Fitting an antibody to an acidic surface with exposed hydrophobic groups

A surface that mixes carboxylates with aromatic and aliphatic side chains poses a chemical problem: a binder must cover the nonpolar groups while leaving the charges with water or a suitable partner. The site on an ethanolamine utilization protein from Paraburkholderia was of this kind. All structures and binding effects described here were computed, and none is an experimental finding.

Target: MEGAAVDVRFDSTHLFLDMSDGRAVSFPLDWFPVLQAATAAEREHLAISMDHQQLVWPEIDEDVNVPALLSFQSENAARSCDSPEGDFPASPPST

Starting antibody Fv: VH: EVKLVESGGGLGQPGGSLRLSCATSGFTFDDDRFNWARQPPGKALEWLGFIKQSGPIVTTEYSASVKGRFTISRDNSQGILYLQMNTLRAEDSATYYCARKEKFRGTYWGQGTSVTVSS VL: DVLMTQTPLSLPVSLGDQASISCRFSQSLESPGLSLLLEWYLQKSGQSPKLLIYKASNRASGVPDRFSGSGSGTDFTLKISRVEAEDLGVYYCFQRFESPYTFGGGTKLEIK

Here is the predicted structure of the unmutated complex.
Amino acid sequence: MEGAAVDVRFDSTHLFLDMSDGRAVSFPLDWFPVLQAATAAEREHLAISMDHQQLVWPEIDEDVNVPALLSFQSENAARSCDSPEGDFPASPPST
Amino acid sequence: EVKLVESGGGLGQPGGSLRLSCATSGFTFDDDRFNWARQPPGKALEWLGFIKQSGPIVTTEYSASVKGRFTISRDNSQGILYLQMNTLRAEDSATYYCARKEKFRGTYWGQGTSVTVSS
Amino acid sequence: DVLMTQTPLSLPVSLGDQASISCRFSQSLESPGLSLLLEWYLQKSGQSPKLLIYKASNRASGVPDRFSGSGSGTDFTLKISRVEAEDLGVYYCFQRFESPYTFGGGTKLEIK
């Protein structure tokens, strides 16, 4: 079962998505130009949708659909990996 | 100046298809959110869906009334948004608007294009 | 889906009257900051909608100060302190905090 997103953290190059199951998943920050350009205070004003599938920053008018983001990264990892890779057998996400 | 102009409206047949276009100018057509909405004659506005691009990620969402029948897409090189309307119904008769989301200022709207689906 | 109820559907006024329009959600938001994605629009006859209020209470550029938005949680209000002829038309609240996004049913502001 996919966990729900519960928080977001940043460093200079990545966005880290904290999941309810304890996992942290990372994404390149340049996939999110609005968040990349935002101040730390603006990034702190996160709201989570009632279905826990959207992360919303109302003051900078940005949002992230968590299932779509996870599905996109899984599809790109599969395409980039033409050779067998032992630790990347992901089921297609349901989005 | 930000400008959106809808086109492609006209008469459609039940079960048929139409494609609406929204020509955009006055901003960089890259990392933005665009909405489609409609208004049947004499009735309230109805949100239909959006297309959002964030870096390489393109996300679409749809209202229940059009999900599975309408598709939103974008051509970044031409600065054009599309609304592909399949399986048309009489209740799809409306003025259709495209709108661009702008941070802190809300949404810019086009002038609309009229669609009539014969009953 | 988030259900919104906009009242009244019709609001007859005399010029100079105060007017008040309500938009109410069906359930409380778990994240109160989401209420900042509540907007008000005015659509005059034969025109596309125009933004009046964003972030529940902020006036858009060029909107006179007789317009004010307020509210939080499930209840939001648009007020016009002194109605002028240019204010006539249909008002909509619009929520963008939960997909699918929704408009209220509209309020027609018209002369008695």
């Amino acid at each position: 079962m996919e966990g729900a997103a519960v928080d977001v953290r940043f460093d200079s190059t990545h966005l880290f998505l904290d999941m309810s199951d304890g996992r942290a998943v990372s994404f390149p920050l340049d996939w999110f130009p609005v968040l990349q350009a935002a101040t730390a205070a603006e990034r702190e004003h996160l709201a989570i949708s009632m279905d826990h599938q959207q992360l919303v920053w109302p003051e900078i008018d940005e949002d992230v659909n968590v299932p779509a983001l996870l599905s996109f990264q899984s599809e790109n990892a599969a395409r980039s990996c033409d050779s067998p890779e032992g630790d990347f057998p992901a089921s297609p996400p349901s989005t | 100046e930000v400008k959106l102009v809808e086109s492609g409206g006209g008469l459609g047949q039940p079960g048929g298809s139409l494609r609406l276009s929204c020509a955009t100018s006055g901003f960089t057509f890259d990392d933005d959110r665009f909405n489609w909405a409609r208004q049947p004659p004499g009735k309230a506005l109805e949100w239909l869906g959006f297309i959002k691009q964030s870096g390489p990620i393109v996300t679409t969402e749809y209202s229940a009334s059009v999900k599975g029948r309408f598709t939103i897409s974008r051509d970044n090189s031409q600065g054009i948004l599309y609304l592909q309307m399949n399986t048309l119904r009489a209740e799809d008769s409306a003025t259709y608007y495209c709108a661009r989301k702008e941070k802190f200022r809300g949404t810019y709207w086009g002038q609309g294009t009229s669609v009539t689906v014969s009953s | 889906d988030v259900l919104m109820t906009q009242t009244p559907l019709s609001l007859p006024v005399s010029l100079g009257d105060q007017a008040s329009i309500s938009c109410r959600f069906s359930q409380s938001l778990e994240s109160p900051g989401l209420s900042l994605l509540l907007e008000w629009y005015l659509q005059k006859s034969g025109q596309s909608p125009k933004l009046l209020i964003y972030k529940a209470s902020n006036r858009a550029s060029g909107v006179p100060d007789r317009f004010s938005g307020s509210g939080s949680g499930t209840d939001f209000t648009l007020k016009i302190s002194r109605v002028e002829a240019e204010d006539l038309g249909v008002y909509y609240c619009f929520q963008r905090f939960e997909s699918p996004y929704t408009f209220g049913g509209g309020t027609k502001l018209e002369i008695k």

Numbering is sequential along each chain. Antibody residues are marked VH or VL, and unmarked residues belong to the target. Each mutant was compared with the template, the best design up to that point.

The first mutant combined VH Gly55Glu, VH Ile57Thr and VL Leu37Ile. The glycine had made a backbone hydrogen bond with Trp31, the isoleucine had lain against Trp31, Phe32 and Phe72, and the leucine had touched Pro58. The mutant scored far below the template. No reliable pose emerged, although threonine plausibly covered the aromatic rings less well.

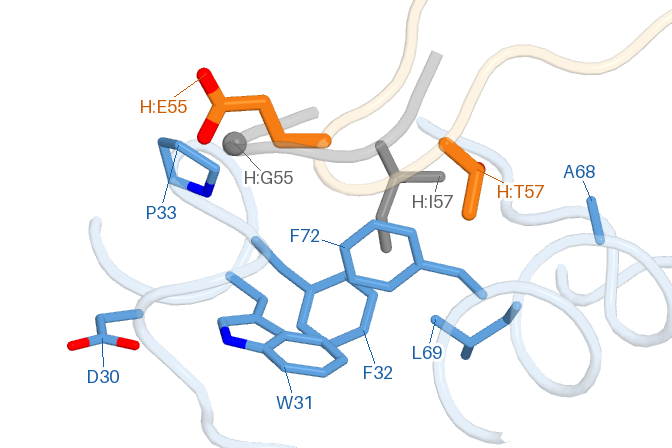
VH Ile57Thr and VH Gly55Glu are shown near Trp31, Phe32 and Phe72, with old side chains gray, new ones orange and target residues blue. Each close-up shows one of several predicted models, with close polar atoms joined by dashes; a bond that most other predictions lack is treated as absent in the text.

VH Ile57Arg altered the same aromatic contact, alongside VH Glu102Ile and VH Lys103Thr, where the old residues had little or no contact. The score was essentially unchanged. The arginine lay against all three rings and Leu69 and hydrogen-bonded to the Trp31 backbone, so its long chain probably stood in for isoleucine.

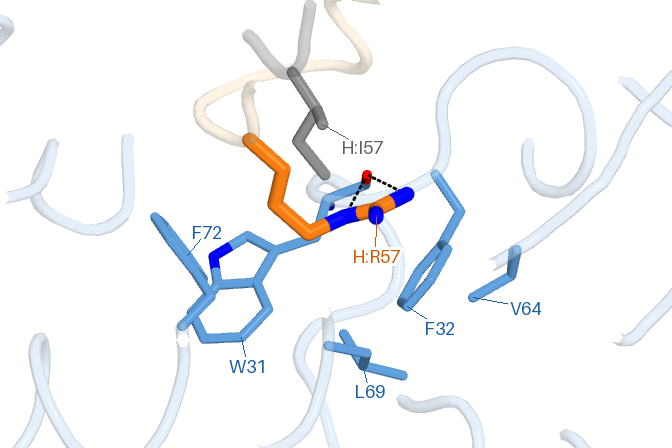
VH Ile57Arg is shown with Trp31, Phe32, Leu69 and Phe72.

VH Ile57Gln was combined with VL Leu34Ile and VL Leu37Ile, replacing the aromatic contact and leucines that touched Ala47, Val56 and Pro58. This was predicted to destabilize the complex severely. The pose was uncertain, and either the polar amide or the altered branching of the VL side chains could have been responsible.

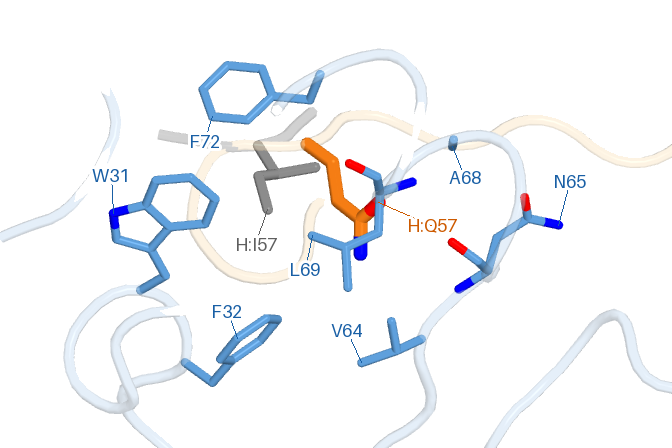
VH Ile57Gln is shown with Trp31, Phe32 and Phe72.

In the next mutant, VH Ser54Asn replaced a hydrogen-bond partner of the Trp31 backbone, VH Lys103Arg a residue grazing Ile60 and Asp61, and VL Ser31Asp a contact with Ala47. It was superior by the score and became the template. The asparagine kept the bond and added Phe32, the arginine reached Val34, and the aspartate stayed against Ala47. Broader coverage of nonpolar surface may have helped, but no change was tested alone.

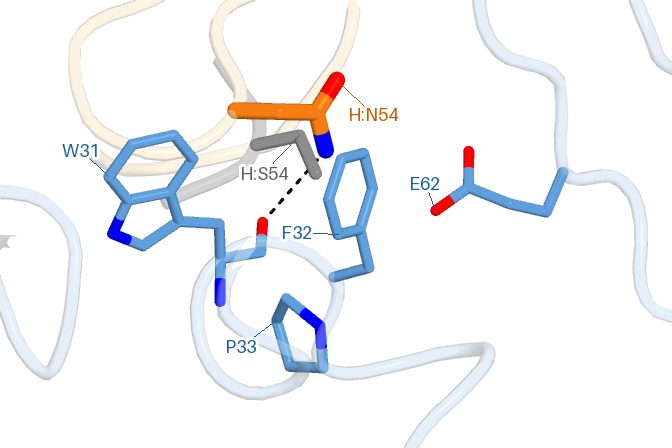
VH Ser54Asn is shown with Trp31, Phe32, Pro33 and Glu62.

VH Arg33Leu, VH Lys101Pro and VL Leu36Phe followed. The old residues had provided, respectively, a salt bridge to Asp63, a hydrogen bond to the Asp61 backbone and packing against Pro58. Predicted binding was greatly diminished. All three contacts faded or vanished, and removing two positive charges beside an acidic strand was probably costly.

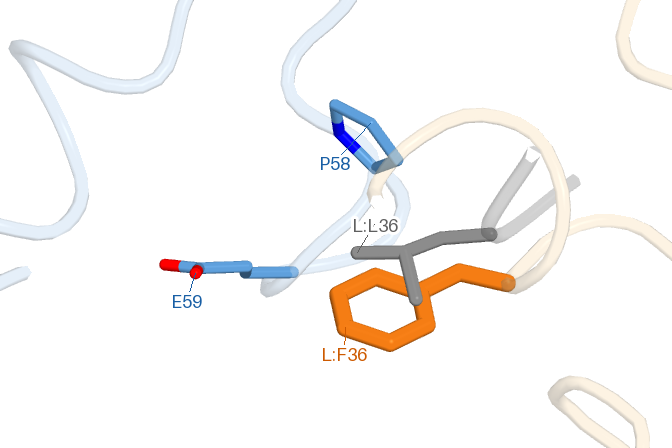
VL Leu36Phe is shown with Pro58 and Glu59.

Another mutant carried VH Asp31Tyr, VH Asn54Pro and VL Leu34Asn. The aspartate had touched Pro33 near the like-charged Glu62, the asparagine had engaged Trp31 and Phe32, and the leucine had covered Ala47 through Met50. It scored far below the template. No dependable pose was found, but proline cannot donate a hydrogen bond, and asparagine is a poor substitute for nonpolar packing.

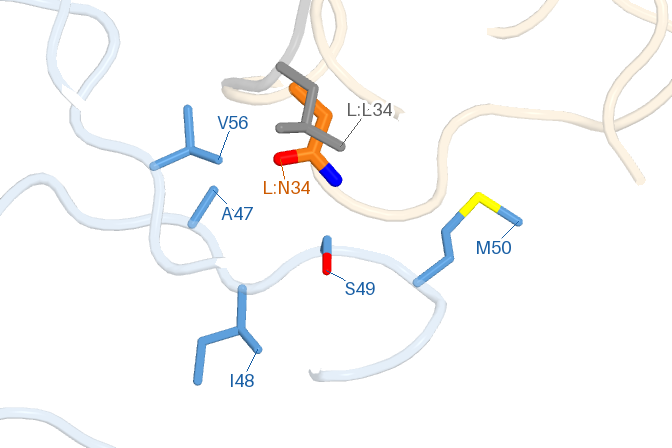
VL Leu34Asn is shown with Ala47, Ile48, Ser49 and Met50.

VH Phe104Gly removed a ring that by then had no steady contact, while VL Gly33Lys added a side chain where glycine had brushed Pro58. The pair was predicted to boost binding and was carried forward. The lysine lay along His45, Leu46 and Ala47 and hydrogen-bonded to the Leu46 backbone, and VL Lys55 gained a salt bridge to Glu59. The added reach may have helped, as may the loss of an idle ring.

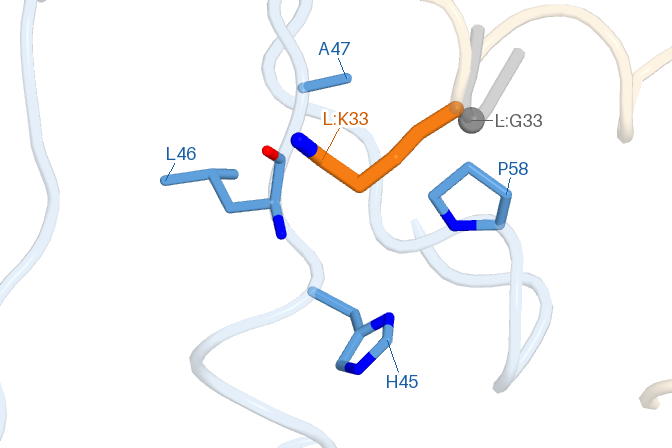
VL Gly33Lys is shown with His45, Leu46, Ala47 and Pro58.

VH Pro56Tyr, VL Leu29Ile and VL Tyr101His then altered, in turn, packing against Trp31 and Phe72, packing against Met50, and a hydrogen bond to Gln54. The mutant was inferior by the score. The new tyrosine touched only Phe72, the histidine lost Gln54, and VH Asn54 left Trp31 and Phe32. Weaker engagement of the aromatic patch was one likely cause.

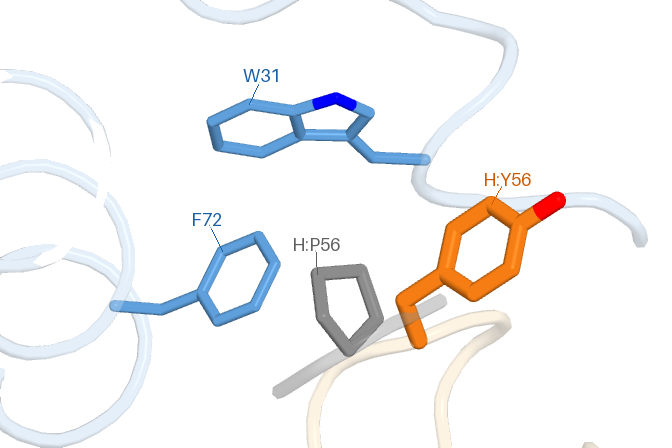
VH Pro56Tyr is shown with Trp31 and Phe72.

VH Phe34Tyr, at a position without steady contact, was paired with VL Ser99Tyr, where serine had skimmed Asp51 and Gln54. The mutant scored level with the template, which was retained. VL Tyr99 packed against Gln53 and Gln54 and hydrogen-bonded to Asp51, Gln54 and Asn65. These bonds may only have repaid the cost of displacing water.

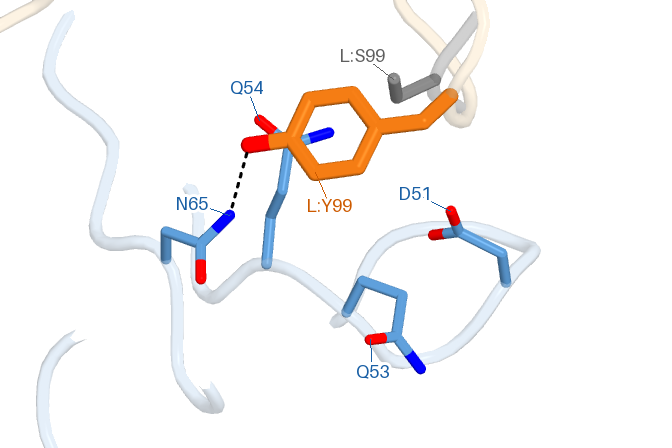
VL Ser99Tyr is shown with Asp51, Gln53, Gln54 and Asn65.

VL Ser99Tyr was also tried with VL Ala56Leu, another position lacking steady contact. Predicted binding stayed about the same. The tyrosine repeated its contacts, the leucine made none, and VL Lys55 lost its bridge to Glu59. Neither change was kept.

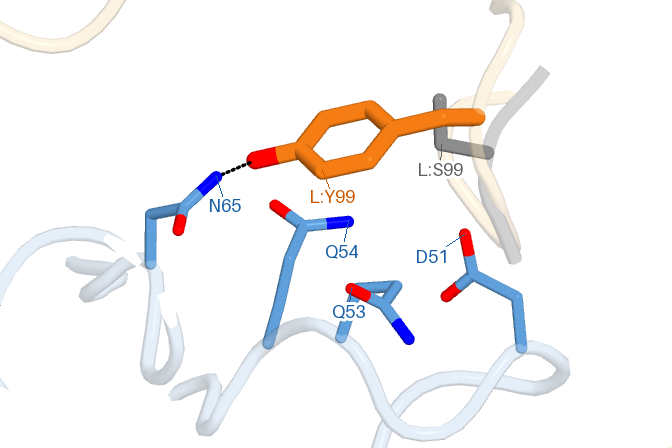
VL Ser99Tyr is shown beside Asp51, Gln53, Gln54 and Asn65.

VH Asn54Gln lengthened the partner of Trp31 and Phe32, while VL Leu29Tyr and VL Tyr101Ser replaced the contacts with Met50 and Gln54. Together they were predicted to destabilize the complex. The glutamine traded the Trp31 bond for bonds to Glu62 and the Asp63 backbone, and the serine lost Gln54. Both replacements of VL Tyr101 thus accompanied a decline, suggesting that its reach mattered, though both mutants also changed VL Leu29.

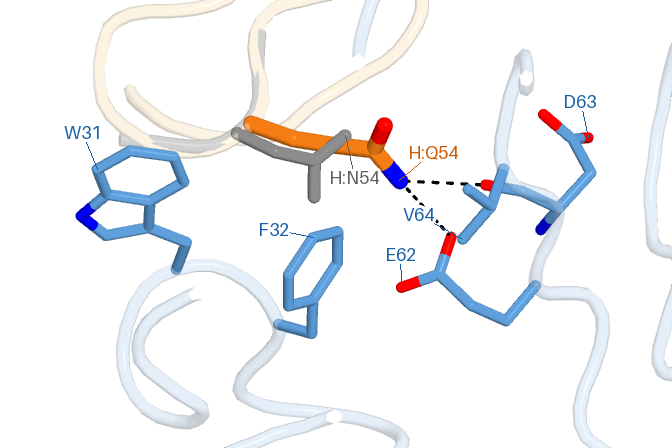
VH Asn54Gln is shown with Trp31, Phe32, Glu62 and Asp63.

VL Lys33Leu, VL Leu34Val and VL Phe97His came next. The first two old residues had covered His45 through Met50, and the phenylalanine had made a backbone hydrogen bond with Met50. The mutant scored below the template. The histidine kept that bond, but the leucine lost the bond to Leu46 and the shorter valine only grazed the loop, which probably loosened the fit.

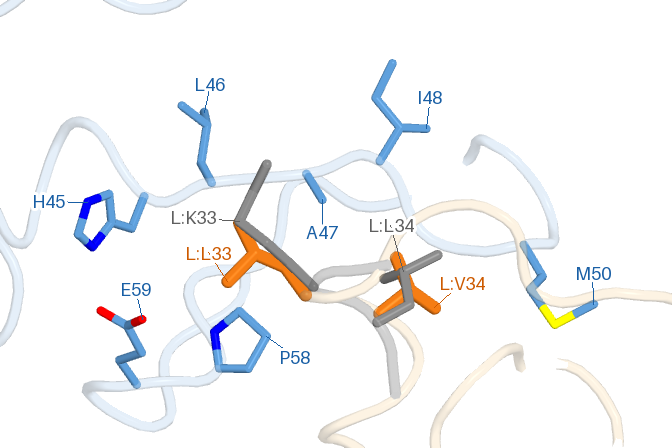
VL Lys33Leu and VL Leu34Val are shown with His45 through Ile48, Met50 and Pro58.

VL Lys33Asn changed the same Leu46 partner, and VL Arg96His replaced a residue salt-bridged to Asp61. The pair was predicted to diminish binding. The asparagine scarcely reached the loop, and the histidine made no steady contact. VL position 33 appeared to need both length and a donor, although the lost bridge could also have contributed.

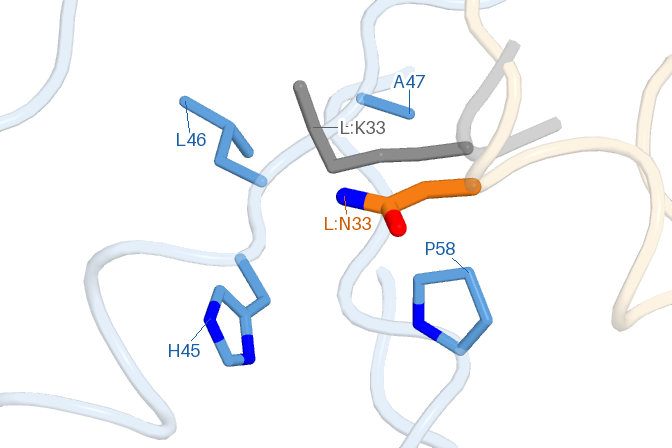
VL Lys33Asn is shown with His45, Leu46, Ala47 and Pro58.

VH Thr59Ala, VL Arg96Ser and VL Ser99Tyr replaced a contact with Asn65, the Asp61 bridge and the serine near Asp51 and Gln54. This mutant scored above the template and succeeded it. The alanine still touched Asn65, the VL Ser96 backbone bonded to Gln54, and the tyrosine packed against Gln53 and Gln54 and bonded to Asn65. VL Lys55 now paired with Asp61, perhaps making the arginine dispensable. Since VL Ser99Tyr had twice brought no gain, the benefit probably required at least one of the other changes.

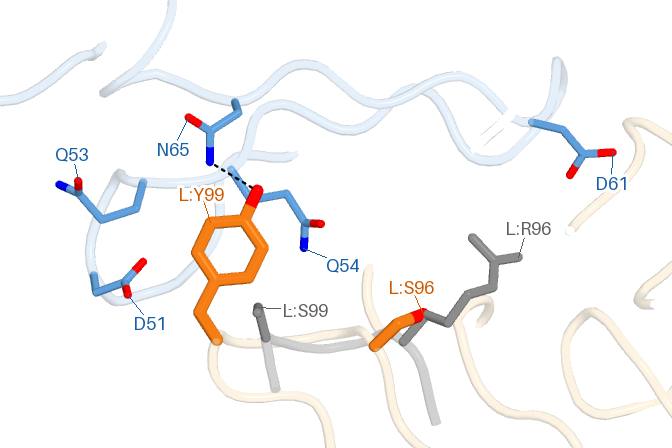
VL Ser99Tyr and VL Arg96Ser are shown with Gln53, Gln54, Asp61 and Asn65.

VH Gly55Lys and VH Gly104Leu replaced glycines that, respectively, brushed Trp31 and bonded to Asp61. With them, VL Lys55Arg replaced a partner of Asp61 and the Pro58 and Glu59 backbones. The score hardly moved, and the template stood. The leucine added packing against Ile60 and Asp61, but the arginine kept only the Pro58 bond, so gains and losses may have cancelled.

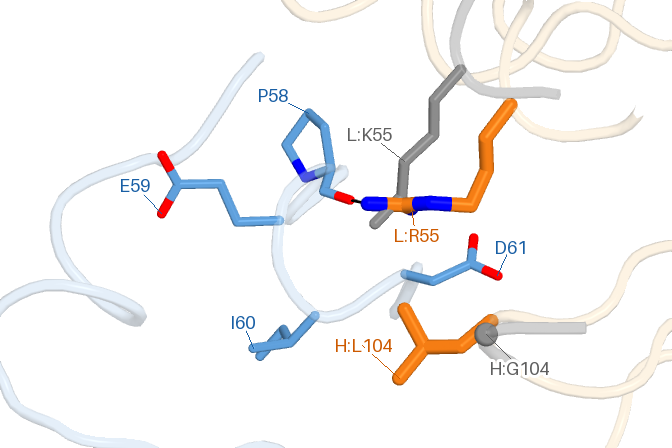
VL Lys55Arg and VH Gly104Leu are shown with Pro58, Glu59, Ile60 and Asp61.

The best design scored far above the start and had a confidently predicted interface. It carried VH Ser54Asn, Thr59Ala, Lys103Arg and Phe104Gly, together with VL Ser31Asp, Gly33Lys, Arg96Ser and Ser99Tyr.

Final sequence: VH: EVKLVESGGGLGQPGGSLRLSCATSGFTFDDDRFNWARQPPGKALEWLGFIKQNGPIVATEYSASVKGRFTISRDNSQGILYLQMNTLRAEDSATYYCARKERGRGTYWGQGTSVTVSS VL: DVLMTQTPLSLPVSLGDQASISCRFSQSLEDPKLSLLLEWYLQKSGQSPKLLIYKASNRASGVPDRFSGSGSGTDFTLKISRVEAEDLGVYYCFQSFEYPYTFGGGTKLEIK

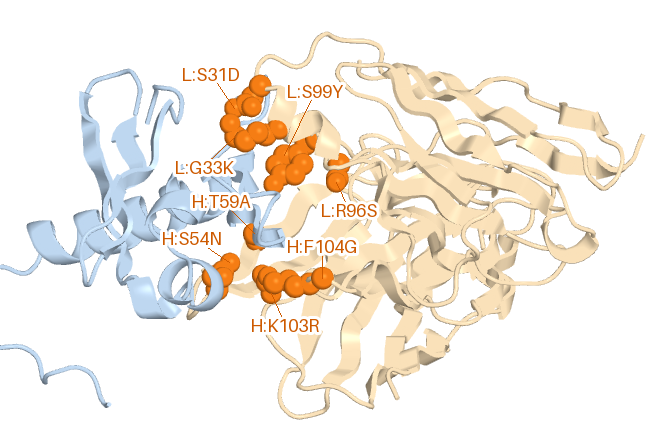
The final complex is shown with the target pale blue, the binder pale orange and side chains differing from the start as orange spheres.

Although the changes were always tested in groups, the predictions favored a consistent chemistry. The aromatic patch of Trp31, Phe32 and Phe72 suited proline at VH 56, isoleucine or a long arginine at VH 57, and asparagine at VH 54. The acidic run from Asp61 to Asp63 suited positive partners: VH Arg33, VH Lys52, VH Arg103 and VL Lys55. The loop from His45 to Met50 favored a long donor at VL 33 and leucine at VL 34, while leucines at VL 36 and 37 covered Pro58 and Val56. Around Gln54 and Asn65, the predictions favored tyrosine at VL 101, and tyrosine at VL 99 in combination with small residues at VL 96 and VH 59. They argued against shortening the loop contacts, placing threonine or glutamine on the aromatic patch, or removing positive charge without another partner for the carboxylates.